The target was the Immunity MXAN-0049 protein domain-containing protein from Massilia sp. Leaf139, possibly represented by a single domain.

Target sequence: MTDAADGPAGLVDYFTVGLLNVVSSKLPAVLEEVGAEIEYFPVTVLYHGDATASEYFVANPLRRLDAIDHQQSVVELDEEMGDALAVTKLVLDEARLKDVRMAVIAEIQRIGVQDDVAAAIEAAGCIGCAFVDPISIRY

Starting binder sequence: QEFDDGHVYILEAEDLPEGPGGYYRLYIEEDKEDKNELELTLEIEDSDEEPDLEDLKRQLKVLKDAFKGEDDDSIDYSYRYRQ

Here is the predicted structure of the unmutated complex.
């Protein structure tokens, strides 16, 4: 259900279309301040034909890497592509991510963020972001 | 939310009742005044018609080709959302 005064897309600072990440204008400044390496493409969002109150961007994280700890994780990998076909237990190799503020974890095509980056996004009051412990990821 | 020191979290989009929902159509156009710029339009409709998934996949590939890539083994496209 919508809040007619604000419009649905104007309320949300982060949403996805497939693997595309769409962020409101609130996020680029926060992400730059914390040192996240993100490429932005302006996007006009039309909600039922009407322009949204916020400006939006497709956000492409520039850091992409394999980061599953395969000794501690229980995953089924595609031998050719290397992506995780199934995840029973996910543990990330945080040593690989030590200097990475925000990146796509290539095996699962999900975005990983460091603790302080997540905190900064939350402190900015960004609506629509959930920060999930990897251990709870299953598919 | 309290974040454990040194821990990496997975960013996901929340399912909000007032968030953007429905079906999406992505349009990618070259800017008429700057042929190297892309113009992106995302339409969100509350429609019973499913979007053309092959057209969405095609558009995502065009956008993926515009993305700067890392040297790591990334494969950059998806159509698993837009249900």
């Amino acid at each position: 259900m919508t809040d007619a005064a604000d419009g649905p897309a104007g309320l949300v600072d982060y949403f996805t279309v497939g693997l595309l990440n769409v962020v409101s204008s609130k996020l680029p400044a926060v992400l730059e301040e914390v040192g996240a390496e993100i490429e932005y493409f302006p996007v006009t969002v039309l909600y039922h034909g009407d322009a949204t109150a916020s400006e939006y961007f497709v956000a492409n994280p520039l850091r992409r890497l394999d980061a599953i700890d395969h000794q501690q994780s229980v995953v089924e990998l595609d031998e050719e592509m290397g992506d995780a076909l199934a995840v029973t237990k996910l543990v990330l190799d945080e040593a690989r991510l030590k200097d990475v503020r925000m990146a796509v974890i290539a095996e699962i095509q999900r975005i990983g963020v460091q603790d302080d980056v997540a905190a900064a996004i939350e402190a900015a009051g960004c609506i629509g972001c959930a920060f999930v412990d990897p251990i709870s990821i299953r598919y | 939310q309290e974040f454990d020191d040194g821990h990496v979290y997975i960013l996901e989009a929340e399912d909000l009742p007032e968030g953007p929902g429905g079906y999406y159509r992505l349009y990618i156009e070259e800017d008429k005044e700057d042929k190297n710029e892309l113009e992106l339009t995302l339409e969100i409709e509350d429609s019973d018609e499913e979007p053309d998934l092959e057209d969405l996949k095609r558009q995502l590939k065009v956008l993926k080709d515009a993305f700067k890539g890392e040297d790591d083994d990334s494969i950059d496209y998806s159509y698993r959302y837009r249900q």

Every structure and binding outcome described here was predicted by computation, not measured.

The first mutant combined L11A, E18Q and L42I and was predicted to be neutral, so the starting binder remained the parent. In the binder's first strand, A11 kept the backbone hydrogen bonding to target I111 but was too short to reach target Y14 and C129. In the third strand, I42 still paired with target T44 and L46, while its branched side chain traded target F15 and V45 for V43. Loop residue 18 only grazed the target in either form. Both strand pairings survived, which may explain the tolerance.

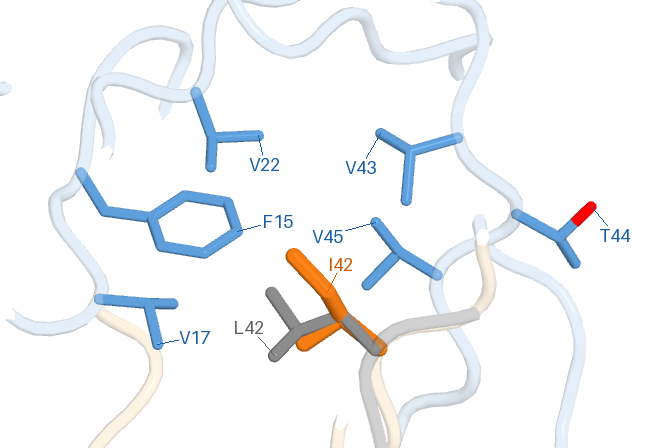
L42I is shown with the old side chain in gray, the new one in orange, and target residues including F15, V17, V43 and V45 in blue. Throughout, dashed lines are the polar contacts of just the one model drawn; some don't hold up in repeat predictions, and the text doesn't count them.

H7K alone left predicted binding unchanged and was not kept. In the binder's N-terminal loop, H7 had hydrogen bonded to target E94 and D133. Lysine exchanged these bonds for a salt bridge to D133 and preserved the backbone pairing with target D115. This acidic patch apparently accepted either a neutral hydrogen-bond donor or a positive charge.

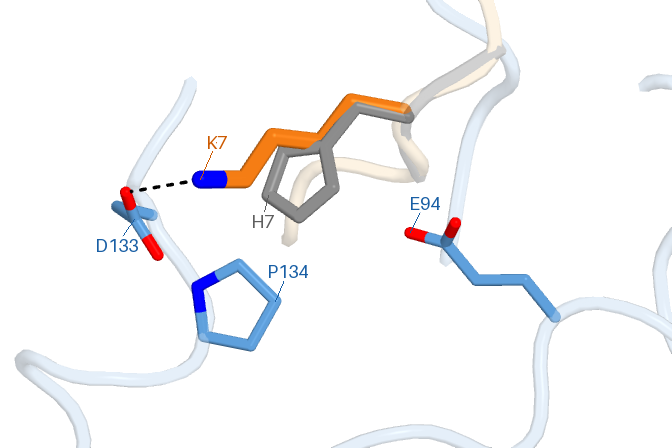
H7K is shown beside target E94, D133 and P134.

With L16D, Y23S and L56Y, predicted affinity rose, and this mutant became the parent. L56, in the binder's helix, had made no lasting contact with the target. Tyrosine reached target V17, laying its ring against that residue and hydrogen bonding to its backbone. D16 gave up a marginal loop contact, and position 23 in the second strand stayed off the interface. Elsewhere, binder L63 gained target F41 while binder F67 lost target L20. The longer reach and hydroxyl of Y56 offered the likeliest explanation, although that substitution was not tested alone.

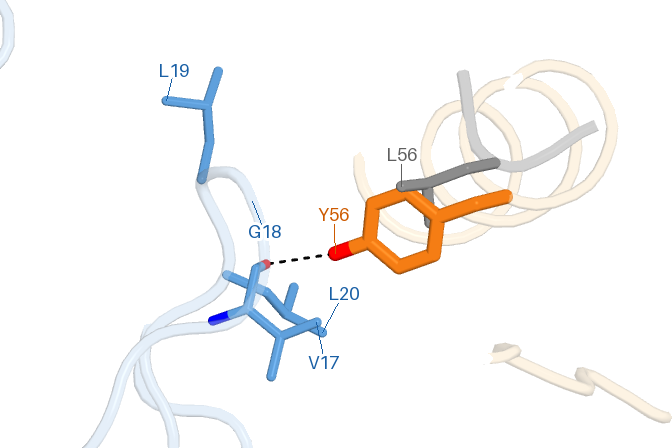
L56Y is shown with target V17, G18, L19 and L20.

The combination of Y24L, F67L and I75K was disfavored by the calculation and discarded. Binder Y24 had rested on target V17, which leucine hardly reached. F67, just after the helix, had covered target F41, V58 and N60, whereas L67 held only F41. K75 lost the faint contacts of the isoleucine. The binder shifted, and its K68 came away from target E39. Replacing aromatic rings with smaller side chains probably left this largely hydrophobic surface less well covered.

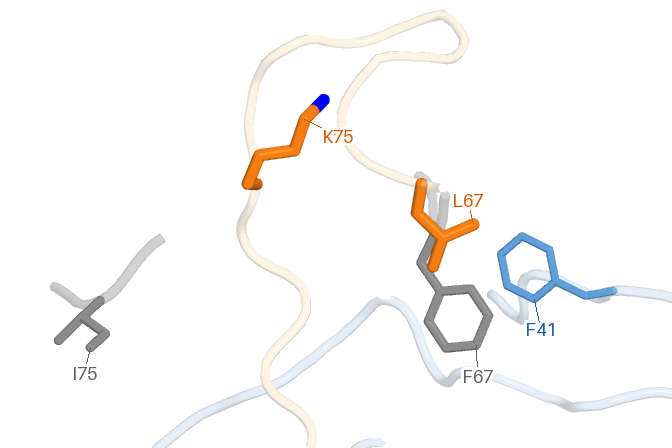
F67L and I75K are shown with target F41, the old binder overlaid on the new pose.

Predicted binding was much weaker with E12P, Y24F and T41V, and the parent was retained. Binder E12 had formed a salt bridge with target R110 and paired its backbone with target A130. Proline, which has neither a charge nor a backbone NH, lost both and kept only the packing against target V132. The pose moved, and binder A13 and E14 lost contacts as well. F24 still touched target V17 and added L20, while V41 lay against target L46 as threonine had. The broken strand pairing was a plausible cause, but the other substitutions could have contributed.

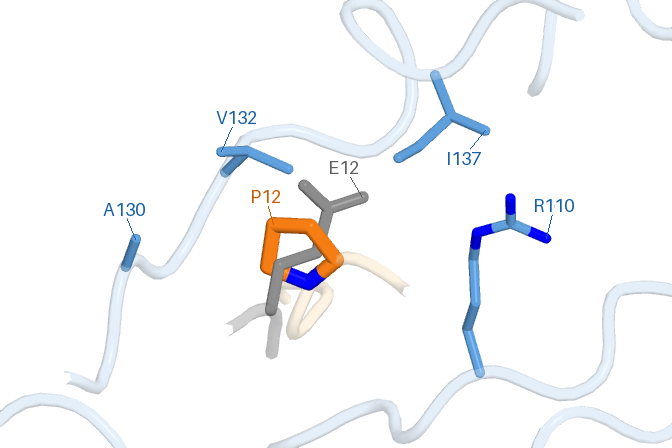
E12P is shown among target R110, A130, V132 and I137.

The single substitution L63F was computed to be unfavorable and was dropped. From the binder's helix, leucine had fitted against target L20, F41 and V58. Phenylalanine kept F41 and V58 but lost L20, and more distant contacts also slipped, including binder A13 with target F15. The site seemed to suit a branched aliphatic side chain better than a larger, flat ring.

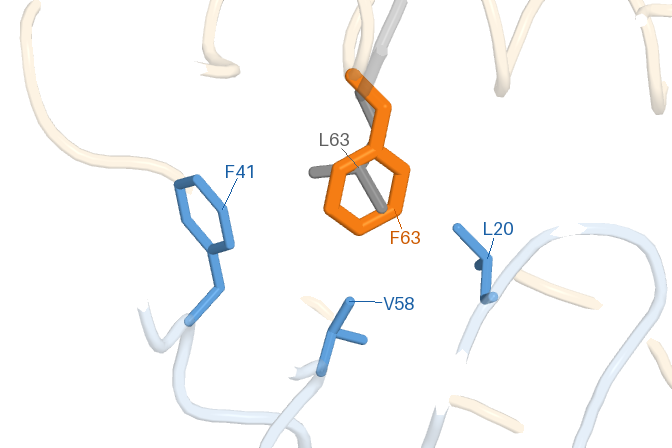
L63F is shown against target L20, F41 and V58.

Predicted affinity fell when D46N, A66I and Q83K were introduced together, so the parent stayed. N46, in the binder's third strand, added a hydrogen bond to target H48, and I66 in the helix made firmer contact with target F41 than alanine had. At the C-terminus, K83 lost the glutamine's packing and hydrogen bond with target H70. The binder also shifted, breaking the hydrogen bond from its Y56 to target V17 and separating its L60 from target L20. Extra bulk at position 66 may have displaced the helix, though this mutant could not establish that.

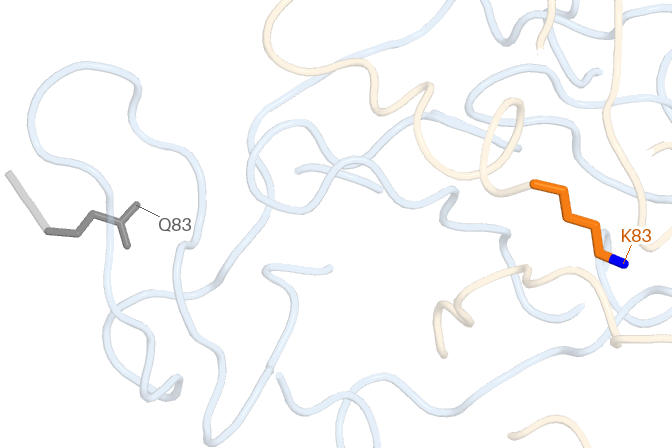
Q83K is shown with the old binder overlaid on the new pose and no target residue near enough to draw.

Q83N made no appreciable difference to predicted binding and was not adopted. The shorter amide left target H70 and settled against target Q71, while binder P20 picked up target L11 and F15. The terminal contact with H70 therefore appeared dispensable, making its loss a less likely explanation for the previous result.

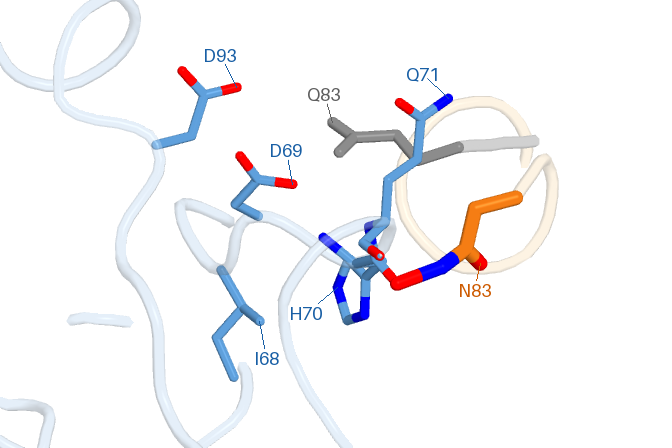
Q83N is shown near target I68, D69, H70, Q71 and D93.

The mutant carrying E18A, D46N and Y79L was favored by the calculation and became the new parent. A18 lost a glancing contact with target V17, and N46 lay against target H48 much as aspartate had. Y79, in the binder's tail, had packed against target D66, A67, I68 and R96 and hydrogen bonded to target I68 and D93. Leucine kept none of these interactions. Elsewhere, binder Y24 gained target F15 and binder L42 and I44 gained target V45, although I44 lost F15. The contacts did not readily explain the gain. Releasing the tail or removing negative charges may have let the binder's sheet seat better.

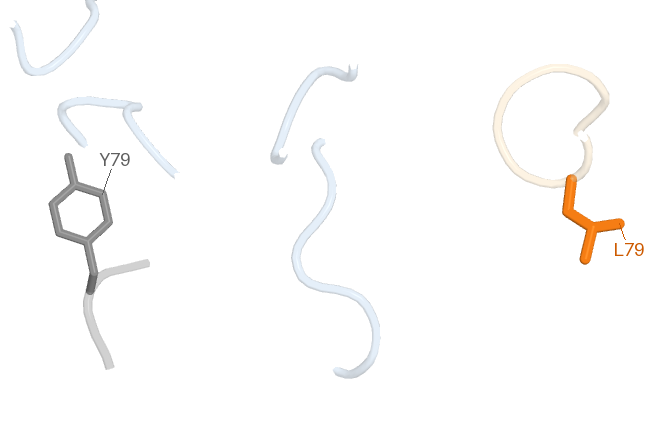
Y79L is shown with the old binder overlaid on the new pose and no target residue within drawing range.

Together, Q1N, E14W and Y77L were predicted to be deleterious and were not carried forward. Binder Q1 had hydrogen bonded to target E122 and the backbone of target F131, but the shorter asparagine only brushed E122. W14 preserved the contacts with target G128, C129 and A130, adding packing on target I127 and a hydrogen bond to the C129 backbone. In the tail, L77 touched target L20 instead of L19. The loss of the N-terminal hydrogen bonds may have outweighed anything tryptophan added.

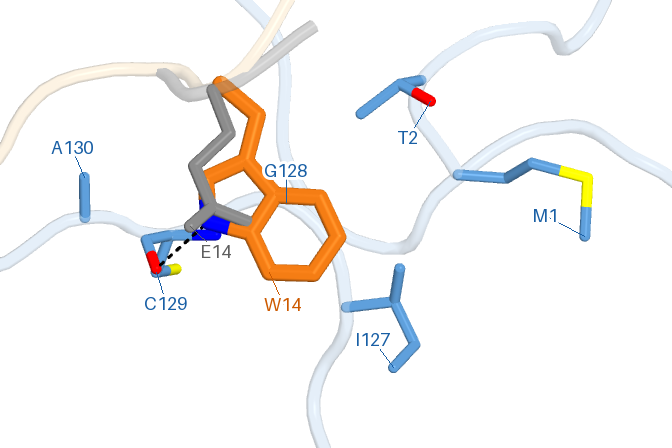
E14W is shown with target I127, G128, C129 and A130, as well as M1 and T2.

H7K, P17F and T41V in combination were strongly disfavored by the calculation, leaving the parent in place. This time K7 contacted target D115 alone, losing the histidine's interactions with target E94, D133 and P134. Loop residue F17 kept target F15 and extended to P8, T16 and Y47, and V41 remained on target L46. The pose changed, with binder Q1 moving from target E122 and F131 toward V91 and L92, and binder F3 leaving target D115. Since H7K had been neutral in an earlier parent, suspicion fell more on the loss of the loop-stiffening proline or on T41V.

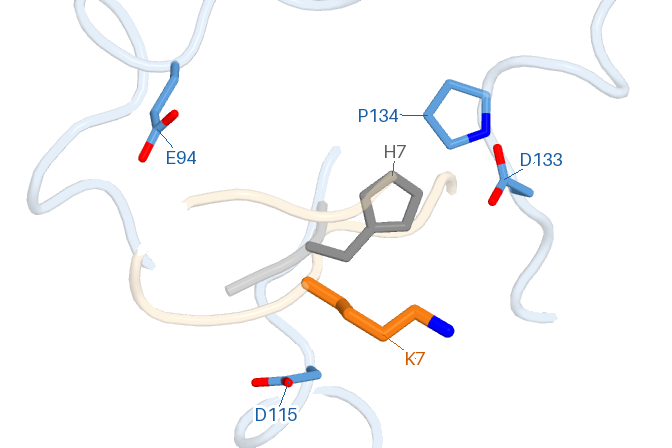
H7K is shown with target E94, D115, D133 and P134.

The calculation was indifferent to V8I, E12I and Y77F, and they were not kept. In the binder's first strand, I8 retained the valine's contacts with target L92, L97 and G112 and spread onto target E94, V113 and Q114. I12 lost the salt bridge to target R110 but, unlike proline, maintained backbone pairing with target A130. F77 had no lasting contact. The result suggested that the backbone at position 12 mattered more than the charge, unless the extra packing of I8 had masked a loss.

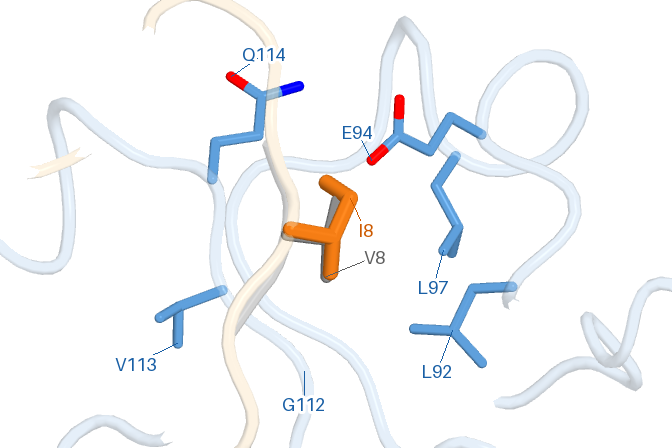
V8I is shown among target L92, E94, L97, G112, V113 and Q114.

On its own, Y77F was also computed to be neutral, and the parent kept tyrosine. Without its hydroxyl, this tail residue packed against target L20 rather than L19. Its position varied between mutants, as might be expected of a loosely held tail.

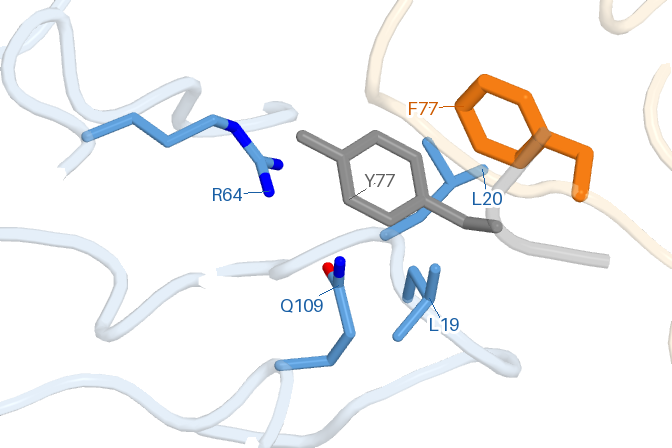
Y77F is shown near target L19, L20, R64 and Q109.

Predicted affinity fell sharply with Y9K, I44Q and K68Q, and the mutant was set aside. The ring of binder Y9 had lain across target D115, F131, V132 and D133. Lysine formed a salt bridge with D115 and kept F131 and the backbone pairing with target V113, but covered less surface. Q44 lost both the isoleucine's packing on target V45 and Y47 and its backbone pairing with target L46 and H48. Q68 let go of target E39. The binder shifted, and its Q1 and F3 lost contacts too. Weakening hydrophobic anchors on both interface strands probably cost more than the salt bridge returned.

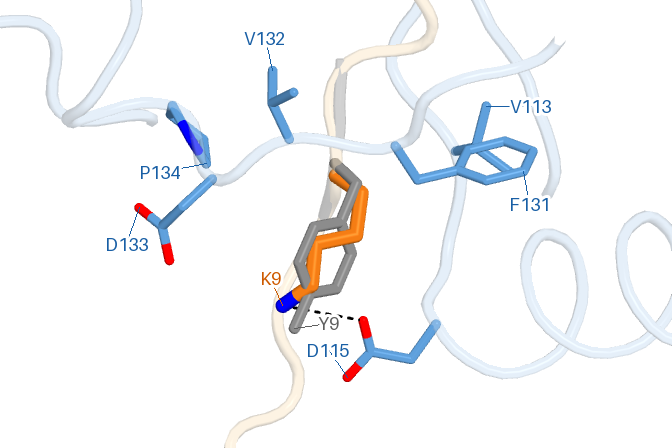
Y9K is shown with target V113, D115, F131, V132, D133 and P134.

R25F was predicted to be neutral and was not adopted. Neither arginine nor phenylalanine at this position in the binder's second strand held a contact with the target, so the added ring had no partner there. Binder R80 gained a contact with target L19, to no evident benefit.

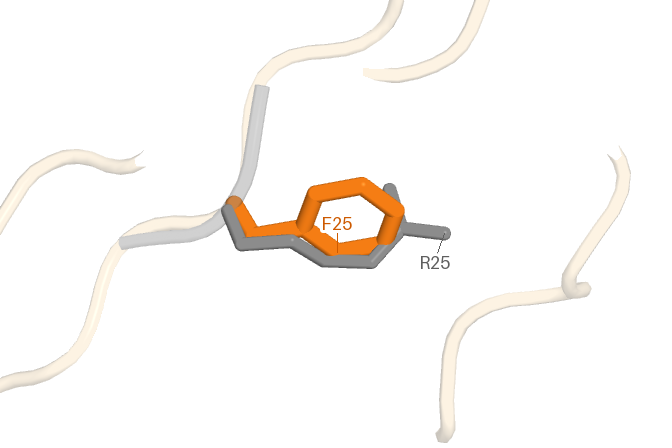
R25F is shown with no target residue close enough to draw.

Predicted binding was stronger with I28A alone, and this mutant replaced the parent. Position 28, also in the second strand, had no stable target contact before or after the substitution. The new contact lay elsewhere, between binder L38 and target F41. The effect was presumably indirect, with the smaller side chain perhaps allowing the neighboring strand to settle closer to the target.

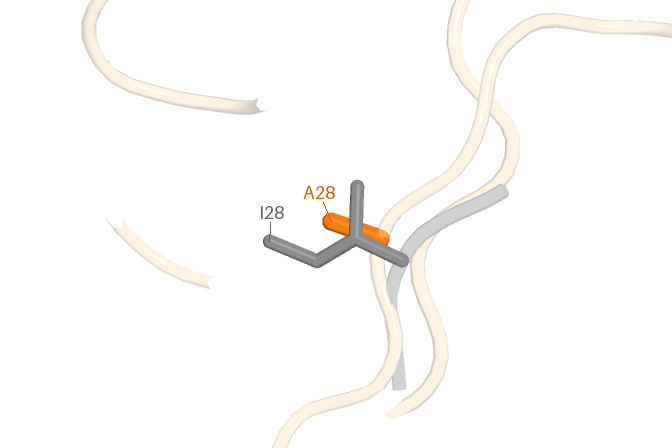
I28A is shown without target residues, as none lay near enough.

With E14L, predicted affinity held level and the parent was unchanged. Like glutamate, leucine in this binder loop paired with the backbone of target G128 and lay along G128, C129 and A130. Binder I75 also picked up target Q109. These contacts at position 14 had persisted with tryptophan too, so they seemed to depend little on the side chain.

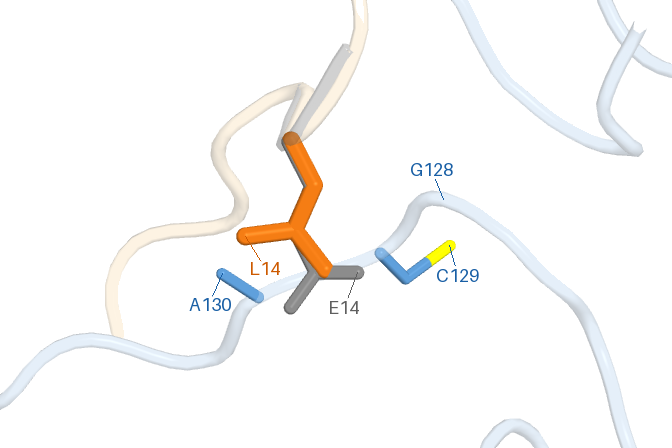
E14L is shown beside target G128, C129 and A130.

Combining E14L with T41V and N46E was computed to be highly unfavorable, and the mutant was rejected. L14 behaved as before and V41 still packed on target L46, but E46 largely withdrew from target H48. Binder I10, Y24 and L38 lost target I137, F15 and F41, respectively, though other contacts formed. Because E14L alone was neutral, T41V, N46E or both were implicated. Every mutant containing T41V had much weaker predicted binding, yet it was never tested alone, and its own contact did not explain the pattern.

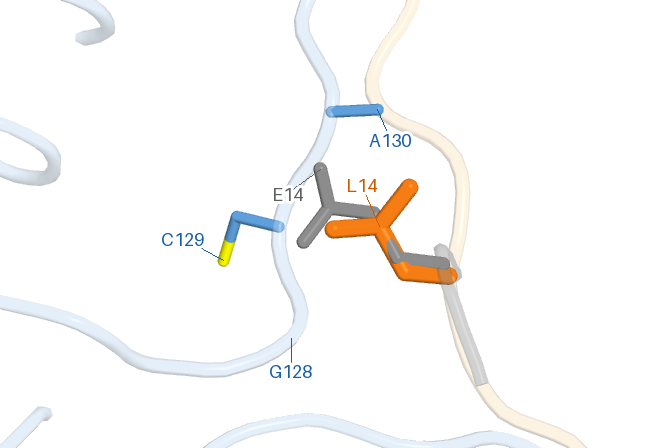
E14L is shown with target G128, C129 and A130 in the mutant that also carried T41V and N46E.

The best design overall was the I28A mutant, which also carried L16D, E18A, Y23S, D46N, L56Y and Y79L. Its predicted binding was much stronger than that of the starting binder, and its interface was modelled with confidence. In that model the tail had settled against the target, with binder Y77 and L79 both making backbone hydrogen bonds to target L19.

Final binder sequence: QEFDDGHVYILEAEDDPAGPGGSYRLYAEEDKEDKNELELTLEIENSDEEPDLEDYKRQLKVLKDAFKGEDDDSIDYSLRYRQ

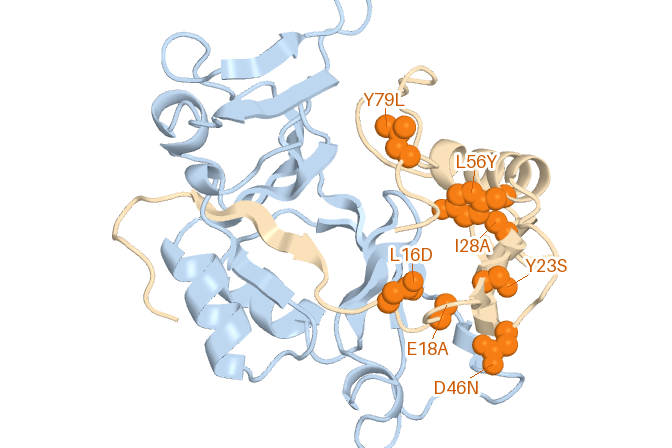
The final complex is shown with the target in pale blue, the binder in pale orange, and side chains that differ from the start as orange spheres.

Overall, the predictions favored a binder that paired its backbone with two regions of the target. Binder residues 7 to 14 ran along target I111, V113, D115, G128, A130 and V132, while binder L40, L42 and I44 paired with target T44 to H48. The favored designs supported these strands with a glutamine at position 1, aromatic F3 and Y9, aliphatic residues at 8, 10 and 44, and threonine at 41. Against target V17, L20, F41 and V58, they placed aromatic rings at binder positions 24, 56 and 67 and leucine at 63, with the hydroxyl of Y56 reaching the target backbone. Away from the interface, alanine was favored over isoleucine at 28. Binder positions 7, 14, 25, 77 and 83 each tolerated a single substitution. The calculation argued directly against phenylalanine at 63. On the less certain evidence of combined substitutions, it also argued against proline at 12, polar replacements at 9 and 44, leucine at 24 and 67, valine at 41 and glutamate at 46.